Minibinder variants against a Bacteroidota acyltransferase

Target, an acyltransferase from Bacteroidota (possibly a single domain): MRQFLLFLYYFIFKNLPSSYFPLGYIFNFLRVGILKRIIIIGQNNYIQSGFRFGMKDVLTIGNNCQINENVYIQSAIIGNHVLIAQNVAILAVTHVFDSTYMPIIKQGSTKANPVVIDDDVWIGRNSVIMPGIKLGKGSIIGAGAIVTKNVPSYAIVGGIPAKIIRYRK

Starting minibinder: SEEAMQDMLDILAELAEELKEFFKKKGGKPDELKELRKQVRELKRRGLGSNSGEFPKEAAQQFIKQFEEVIDEVENN

Co-folded model of the target and the binder:
Amino acid sequence: MRQFLLFLYYFIFKNLPSSYFPLGYIFNFLRVGILKRIIIIGQNNYIQSGFRFGMKDVLTIGNNCQINENVYIQSAIIGNHVLIAQNVAILAVTHVFDSTYMPIIKQGSTKANPVVIDDDVWIGRNSVIMPGIKLGKGSIIGAGAIVTKNVPSYAIVGGIPAKIIRYRK
Amino acid sequence: SEEAMQDMLDILAELAEELKEFFKKKGGKPDELKELRKQVRELKRRGLGSNSGEFPKEAAQQFIKQFEEVIDEVENN
């Protein structure tokens, strides 16, 4: 059943137009409708065209979130009122590379280490969130940032690697 | 397989019923239904879910059929 739901999502529902097209609330209703059968997702969410996620890993989305086009979320626990802009990648798995006596490709992958995104977070377009990172309540991730460390509540971060620019409060 | 196709049809029918109930609560305006039919025609023209495999094509065709039936049902109400 789950593999079949994933098939319907990836080949049909993912590709429906985004919600800002004429009558786009219908396409969002359908896309969220199939996703409710696959992941834990709350109410009043907008999931735009091209959203991809890790098929084997936990993904929880709260209420009143917007996930824009071509976002990839490998594994995450997402709170409420979260805005994830276009082309954001939220990673949870890496390759094992502990040994220098065999090729990295043959060392396998880590277990998923989900990203935790608290309420009222805004993740700017084209940014990357590394595995296991925690984004504190009210934080803002600047466009194009590569986040390698936990972000404190209400911090605004940016750059590669991301650094705290300032606080909202 | 035939079992996989039936599971697909059952899921699509469930979603179609949910969409019909959504329209009953909201009420479909003639202009909205006309625009929705236009969007469905565009999905058909572009070959929604169009990959070289037969199963994706069949699933997409059944989704479009179910979607059109929902629009027809709303119009006849």

Every structure and effect on binding below is a prediction model's estimate, presumably reasonable but never measured.

Variant 1. The edit L19->Y changes a leucine in binder helix 1 that rests against target F29. Following this edit, the complex is predicted to be less stable than with the parent sequence (the best design so far, here the starting one). The model cannot place the variant reliably, so a poor fit for the larger, more polar ring is only an inference. The edit is dropped.

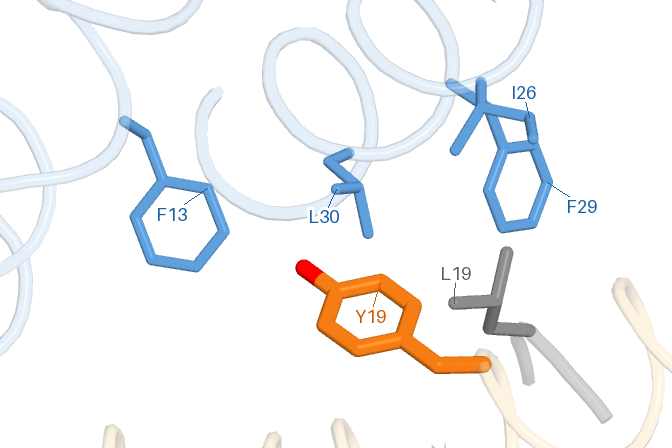
Binder edit L19->Y, with the old side chain in gray, the new one in orange, and target F13, I26, F29 and L30 in blue. In every panel, a dashed line is a polar contact in that particular model; only those that persist from model to model count as bonds in the text.

Variant 2. L19->V shortens the same leucine next to target F29. For this variant, the computed strength of binding shrinks. Its placement is also uncertain, but valine has less reach and suits a helix less well, and either could matter. Leucine stays.

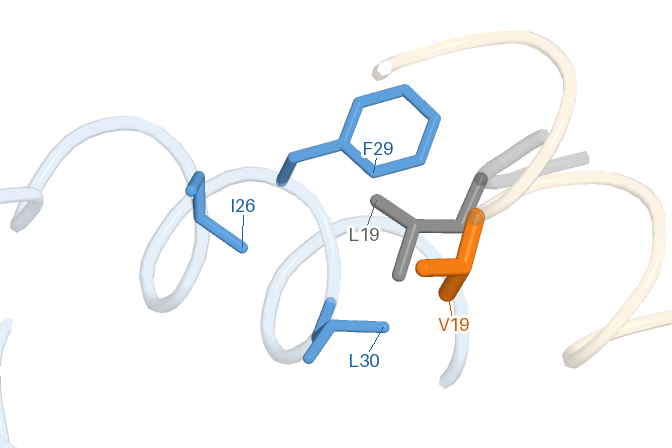
Binder edit L19->V with target I26, F29 and L30.

Variant 3. E18->A trims a helix 1 glutamate that lies against target F29 and forms a salt bridge with target R37. With this edit, the binder is predicted to hold the target far more loosely. No dependable pose emerges. Alanine cannot pair with arginine, which suggests that the salt bridge matters, and the edit is dropped.

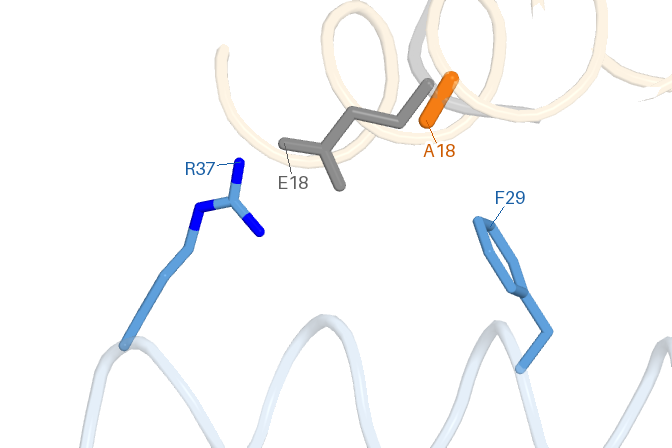
Binder edit E18->A, overlaid on the parent's pose, with target F29 and R37.

Variant 4. F63->Y adds a hydroxyl to a helix 3 ring that sits among target I12, F13, L16 and L30. Once it is introduced, the modelled interaction weakens sharply, and the binder's position becomes uncertain. Burying a hydroxyl among nonpolar side chains probably strips it of water without offering a hydrogen bond in return. Phenylalanine stays.

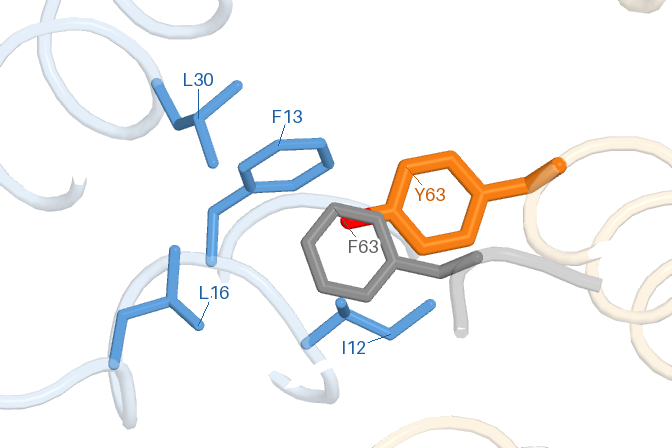
Binder edit F63->Y with target I12, F13, L16 and L30.

Variant 5. E18->K reverses the charge of the glutamate that meets target F29 and R37. By the model's reckoning, this is a much weaker binder than the parent sequence, and it is set aside. There is no trustworthy pose to inspect. Lysine may repel target R37, but since alanine also fares badly, loss of the acid is the simpler explanation.

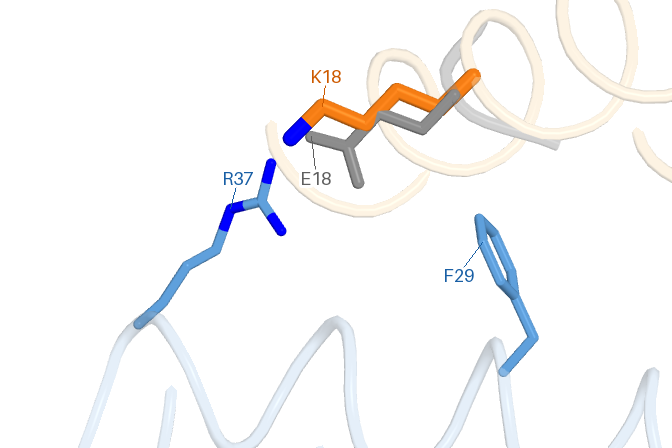
Binder edit E18->K, overlaid on the parent's pose, with target F29 and R37.

Variant 6. G28->L adds a side chain in the loop between binder helices 1 and 2, where glycine makes no consistent target contact. In this model, the edit appears to leave the binder far better at binding the target. The leucine only grazes target Y25 and I26. Elsewhere, binder L19 gains target L30 and binder Q39 hydrogen-bonds to the backbone of target P22, while binder F67 loses target I26. The benefit may come partly from how the neighboring helices settle. This variant becomes the parent sequence.

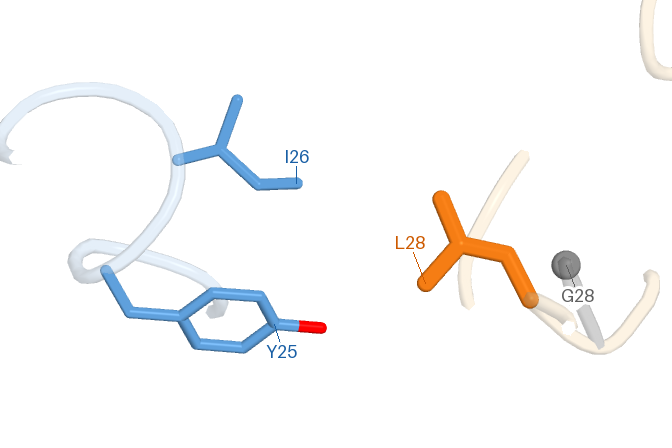
Binder edit G28->L with target Y25 and I26.

Variant 7. E32->I replaces a helix 2 glutamate that touches target L23. Following the edit, the predicted complex is much less stable. Isoleucine keeps that contact, and binder L43 and F67 gain target F27 and I26, respectively. However, binder M8 loses target F7 and binder L12 loses target L8, suggesting a shift at the expense of helix 1. The edit is dropped.

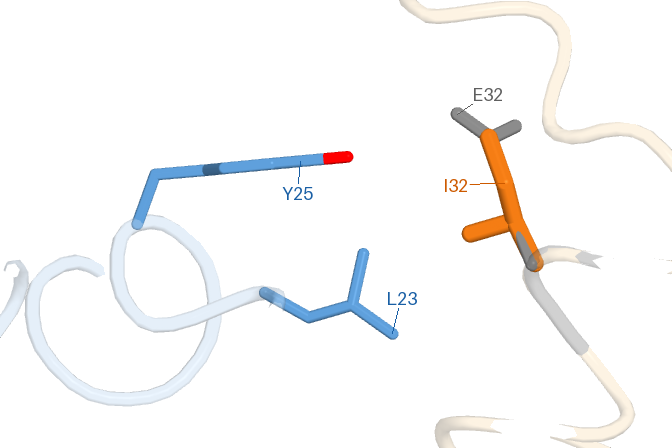
Binder edit E32->I with target L23 and Y25.

Variant 8. M8->W enlarges a helix 1 methionine lying across target F7 and L8. For this variant, the expected strength of binding falls. Tryptophan meets target F4 instead, and binder L43 gains target F27. The rigid ring probably cannot occupy the space that the flexible chain fills, so methionine stays.

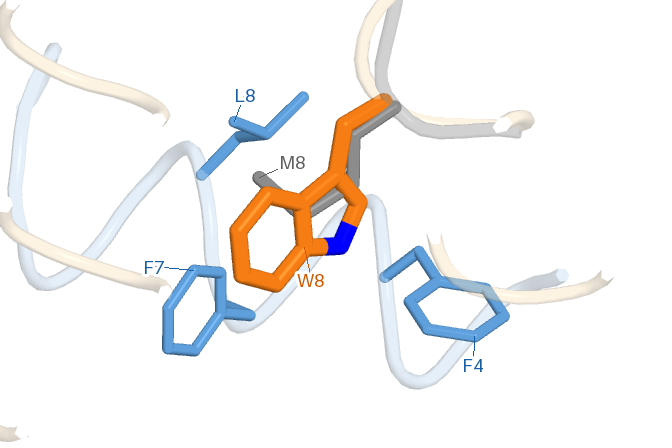
Binder edit M8->W with target F4, F7 and L8.

Variant 9. L48->G removes a binder loop side chain that leans on target I12. With this edit, the binder is computed to hold the target more loosely. Glycine makes no lasting contact, binder L12 loses target L8, and binder Q39 loses its hydrogen bond to target P22, although binder L43 gains target F27. Lost packing and a more mobile loop are plausible causes. The edit is dropped.

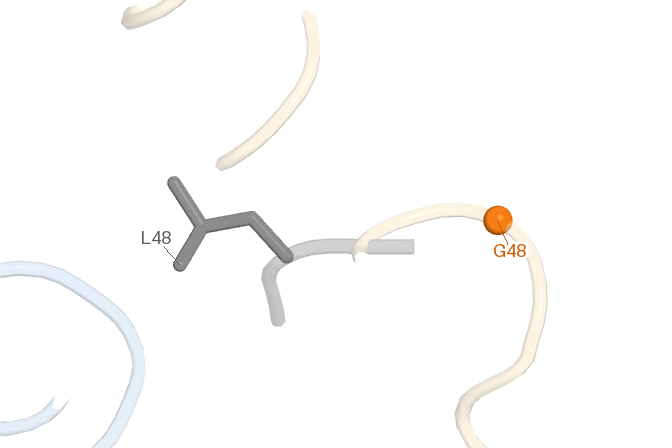
Binder edit L48->G, with the parent overlaid on the new pose and no target residue near enough to draw.

Variant 10. L19->F puts a ring in place of the leucine that now contacts target F29 and L30. Once it is introduced, the predicted interaction weakens greatly. Phenylalanine keeps both partners, but binder M8, L12 and L15 lose target F7, L8 and G33, respectively. Its bulk may displace helix 1. Taken with tyrosine and valine, this suggests a site matched to the shape of leucine, which stays.

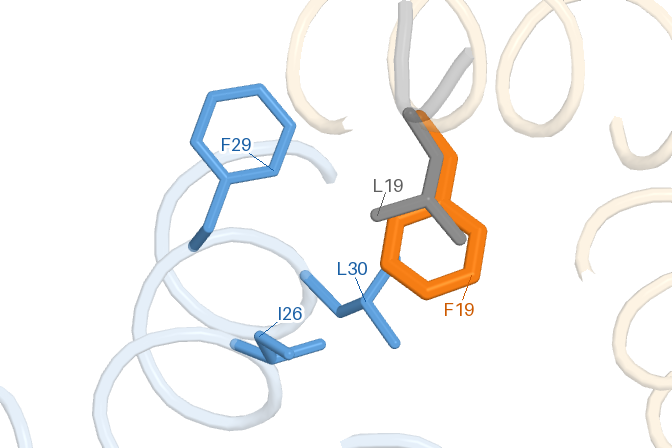
Binder edit L19->F with target I26, F29 and L30.

Variant 11. D7->I replaces a helix 1 aspartate that sits against target F4. By the model's reckoning, the variant is a stronger binder than the parent sequence. Isoleucine keeps the contact, and binder I11 now reaches target F4 too. A nonpolar side chain likely suits this aromatic ring better than a charge does. The edit joins G28->L in the parent sequence.

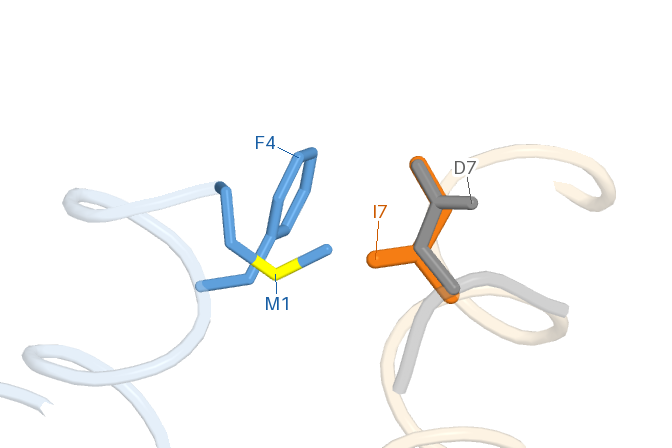
Binder edit D7->I with target M1 and F4.

Variant 12. N51->M changes a binder loop asparagine with no regular partner on the target. In this model, the edit appears to leave binding no better or worse. Methionine reaches target F11 as binder S52 loses it, and binder L48 gains contact with target I12 and a backbone hydrogen bond to target N15. The added contacts bring no clear benefit, and the edit is not kept.

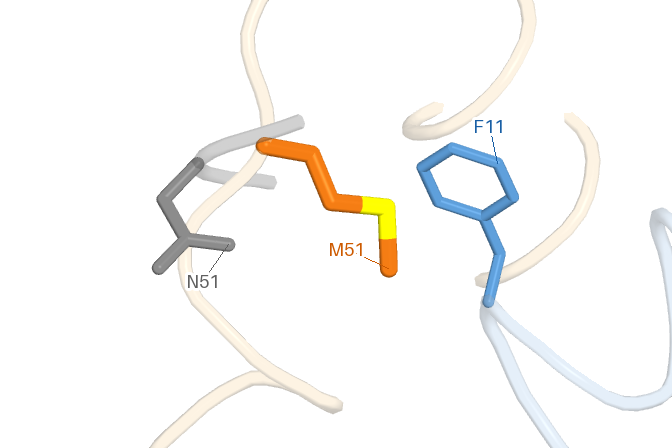
Binder edit N51->M with target F11.

Variant 13. L12->V shortens a helix 1 leucine that spans target L8 and F13. Following the edit, the modelled complex is less stable. Valine retains only target L8, and binder I11 loses target F4. The position seems to need the reach of leucine, which stays.

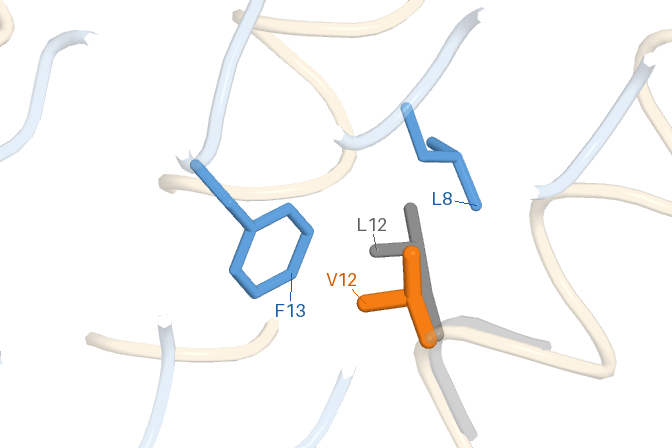
Binder edit L12->V with target L8 and F13.

Variant 14. G47->L replaces a binder loop glycine that has no persistent target contact. For this variant, the predicted strength of binding holds about level. Leucine brushes target F11 and I12, while binder L43 loses target P17, so the changes may cancel. The parent sequence stands.

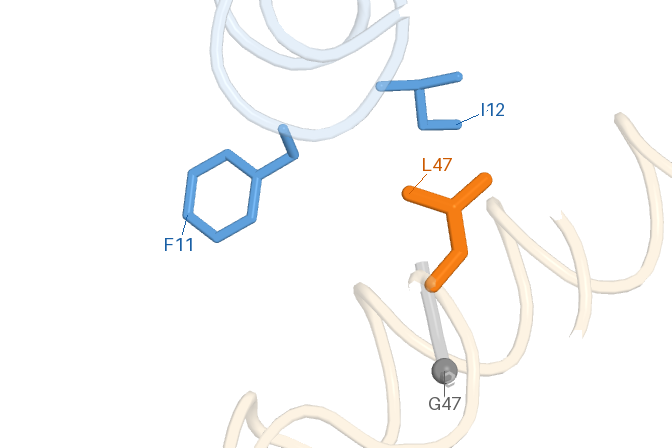
Binder edit G47->L with target F11 and I12.

Variant 15. E35->L swaps a helix 2 glutamate lying along target P22 and L23. With this edit, the binder is expected to hold the target about as tightly as the parent sequence does. Leucine meets the same residues, suggesting that charge matters little here. The edit is not carried forward.

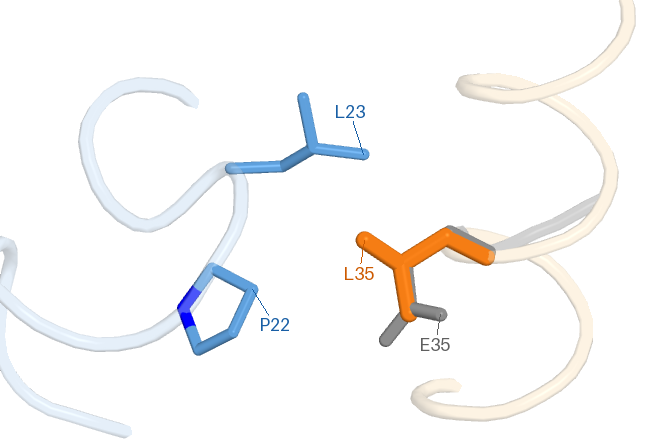
Binder edit E35->L with target P22 and L23.

Variant 16. Q39->T shortens a helix 2 glutamine that touches target F27 and hydrogen-bonds to the backbone of target P22. Once it is introduced, the computed interaction weakens. Threonine keeps target F27 but loses the hydrogen bond, probably because it is too short. Glutamine stays.

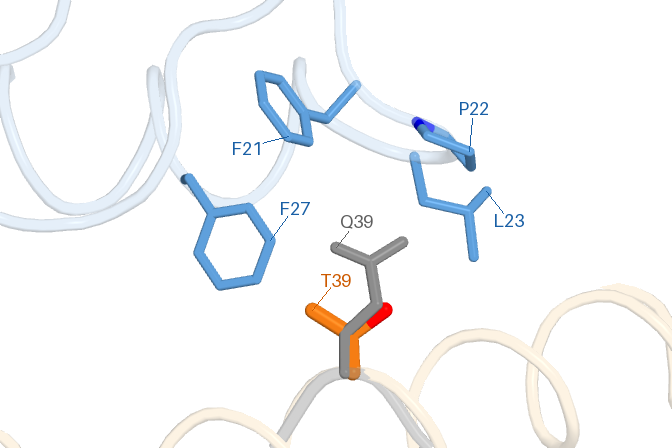
Binder edit Q39->T with target F21, P22, L23 and F27.

Variant 17. F23->M replaces a helix 1 ring resting on target I26. By the model's reckoning, this variant binds more strongly than the parent sequence. Methionine only skims target I26, but binder F67 regains that residue and binder L36 gains target L23. The slimmer, flexible chain may let the other helices settle closer. The edit enters the parent sequence.

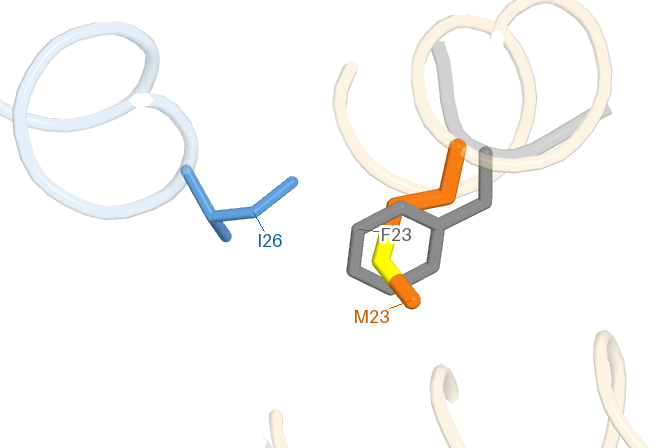
Binder edit F23->M with target I26.

Variant 18. L36->F enlarges a helix 2 leucine in contact with target L23 and I26. In this model, the edit appears to leave the binder far worse at binding the target. The ring meets target I26 and F27, both of which binder F67 loses, and binder F63 loses target L30. It seems to crowd helix 3 away, and the edit is dropped.

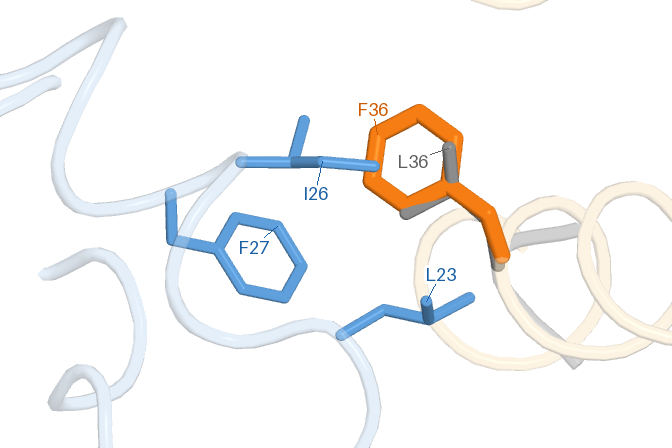
Binder edit L36->F with target L23, I26 and F27.

The best design overall is variant 17, which carries D7->I, F23->M and G28->L. It has a confidently modelled interface and is predicted to bind far better than the starting minibinder.

Final sequence: SEEAMQIMLDILAELAEELKEFMKKKGLKPDELKELRKQVRELKRRGLGSNSGEFPKEAAQQFIKQFEEVIDEVENN

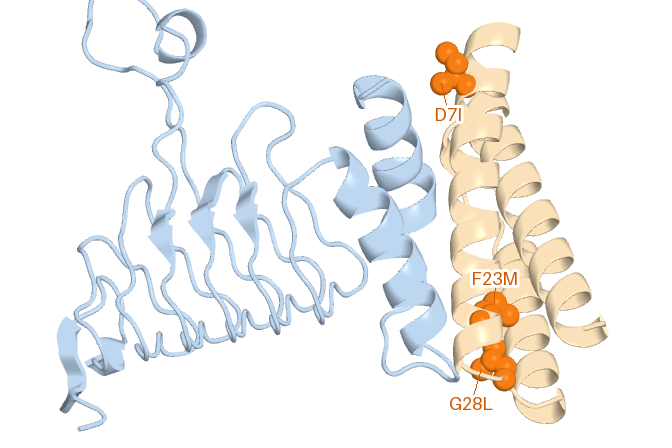
The final complex, with the target in pale blue, the binder in pale orange, and side chains that differ from the start as orange spheres.

For this target, the predictions favor a broad nonpolar face with a few well-placed polar groups. On binder helix 1, I7, M8, I11 and L12 cover the patch around target F4 and L8, while binder L15, L19 and F22 extend across target F13, Y25, F29 and L30. The preferred binder residues are isoleucine at 7, methionine at 8, leucine at 12 and 19, and an acid at 18, which joins binder E14 in pairing with target R37. On helix 2, the model favors glutamate at 32, leucine at 36 and a glutamine at 39 long enough to reach the target backbone. On helix 3, binder F63 and F67 supply nonpolar rings around target L30. Near target I26, binder M23 and L28 are favored despite little direct contact, and leucine is preferred to glycine at binder loop position 48.

The predictions argue against larger rings at binder positions 8, 19 and 36, a hydroxyl at 63, loss of the acid at 18, and the beta-branched replacements tried at 12, 19, 32 and 39. Extra nonpolar surface at 35, 47 or 51 brings no clear predicted gain. A new side chain is best judged by its effect on the whole interface, since it can keep its own contacts while others are lost.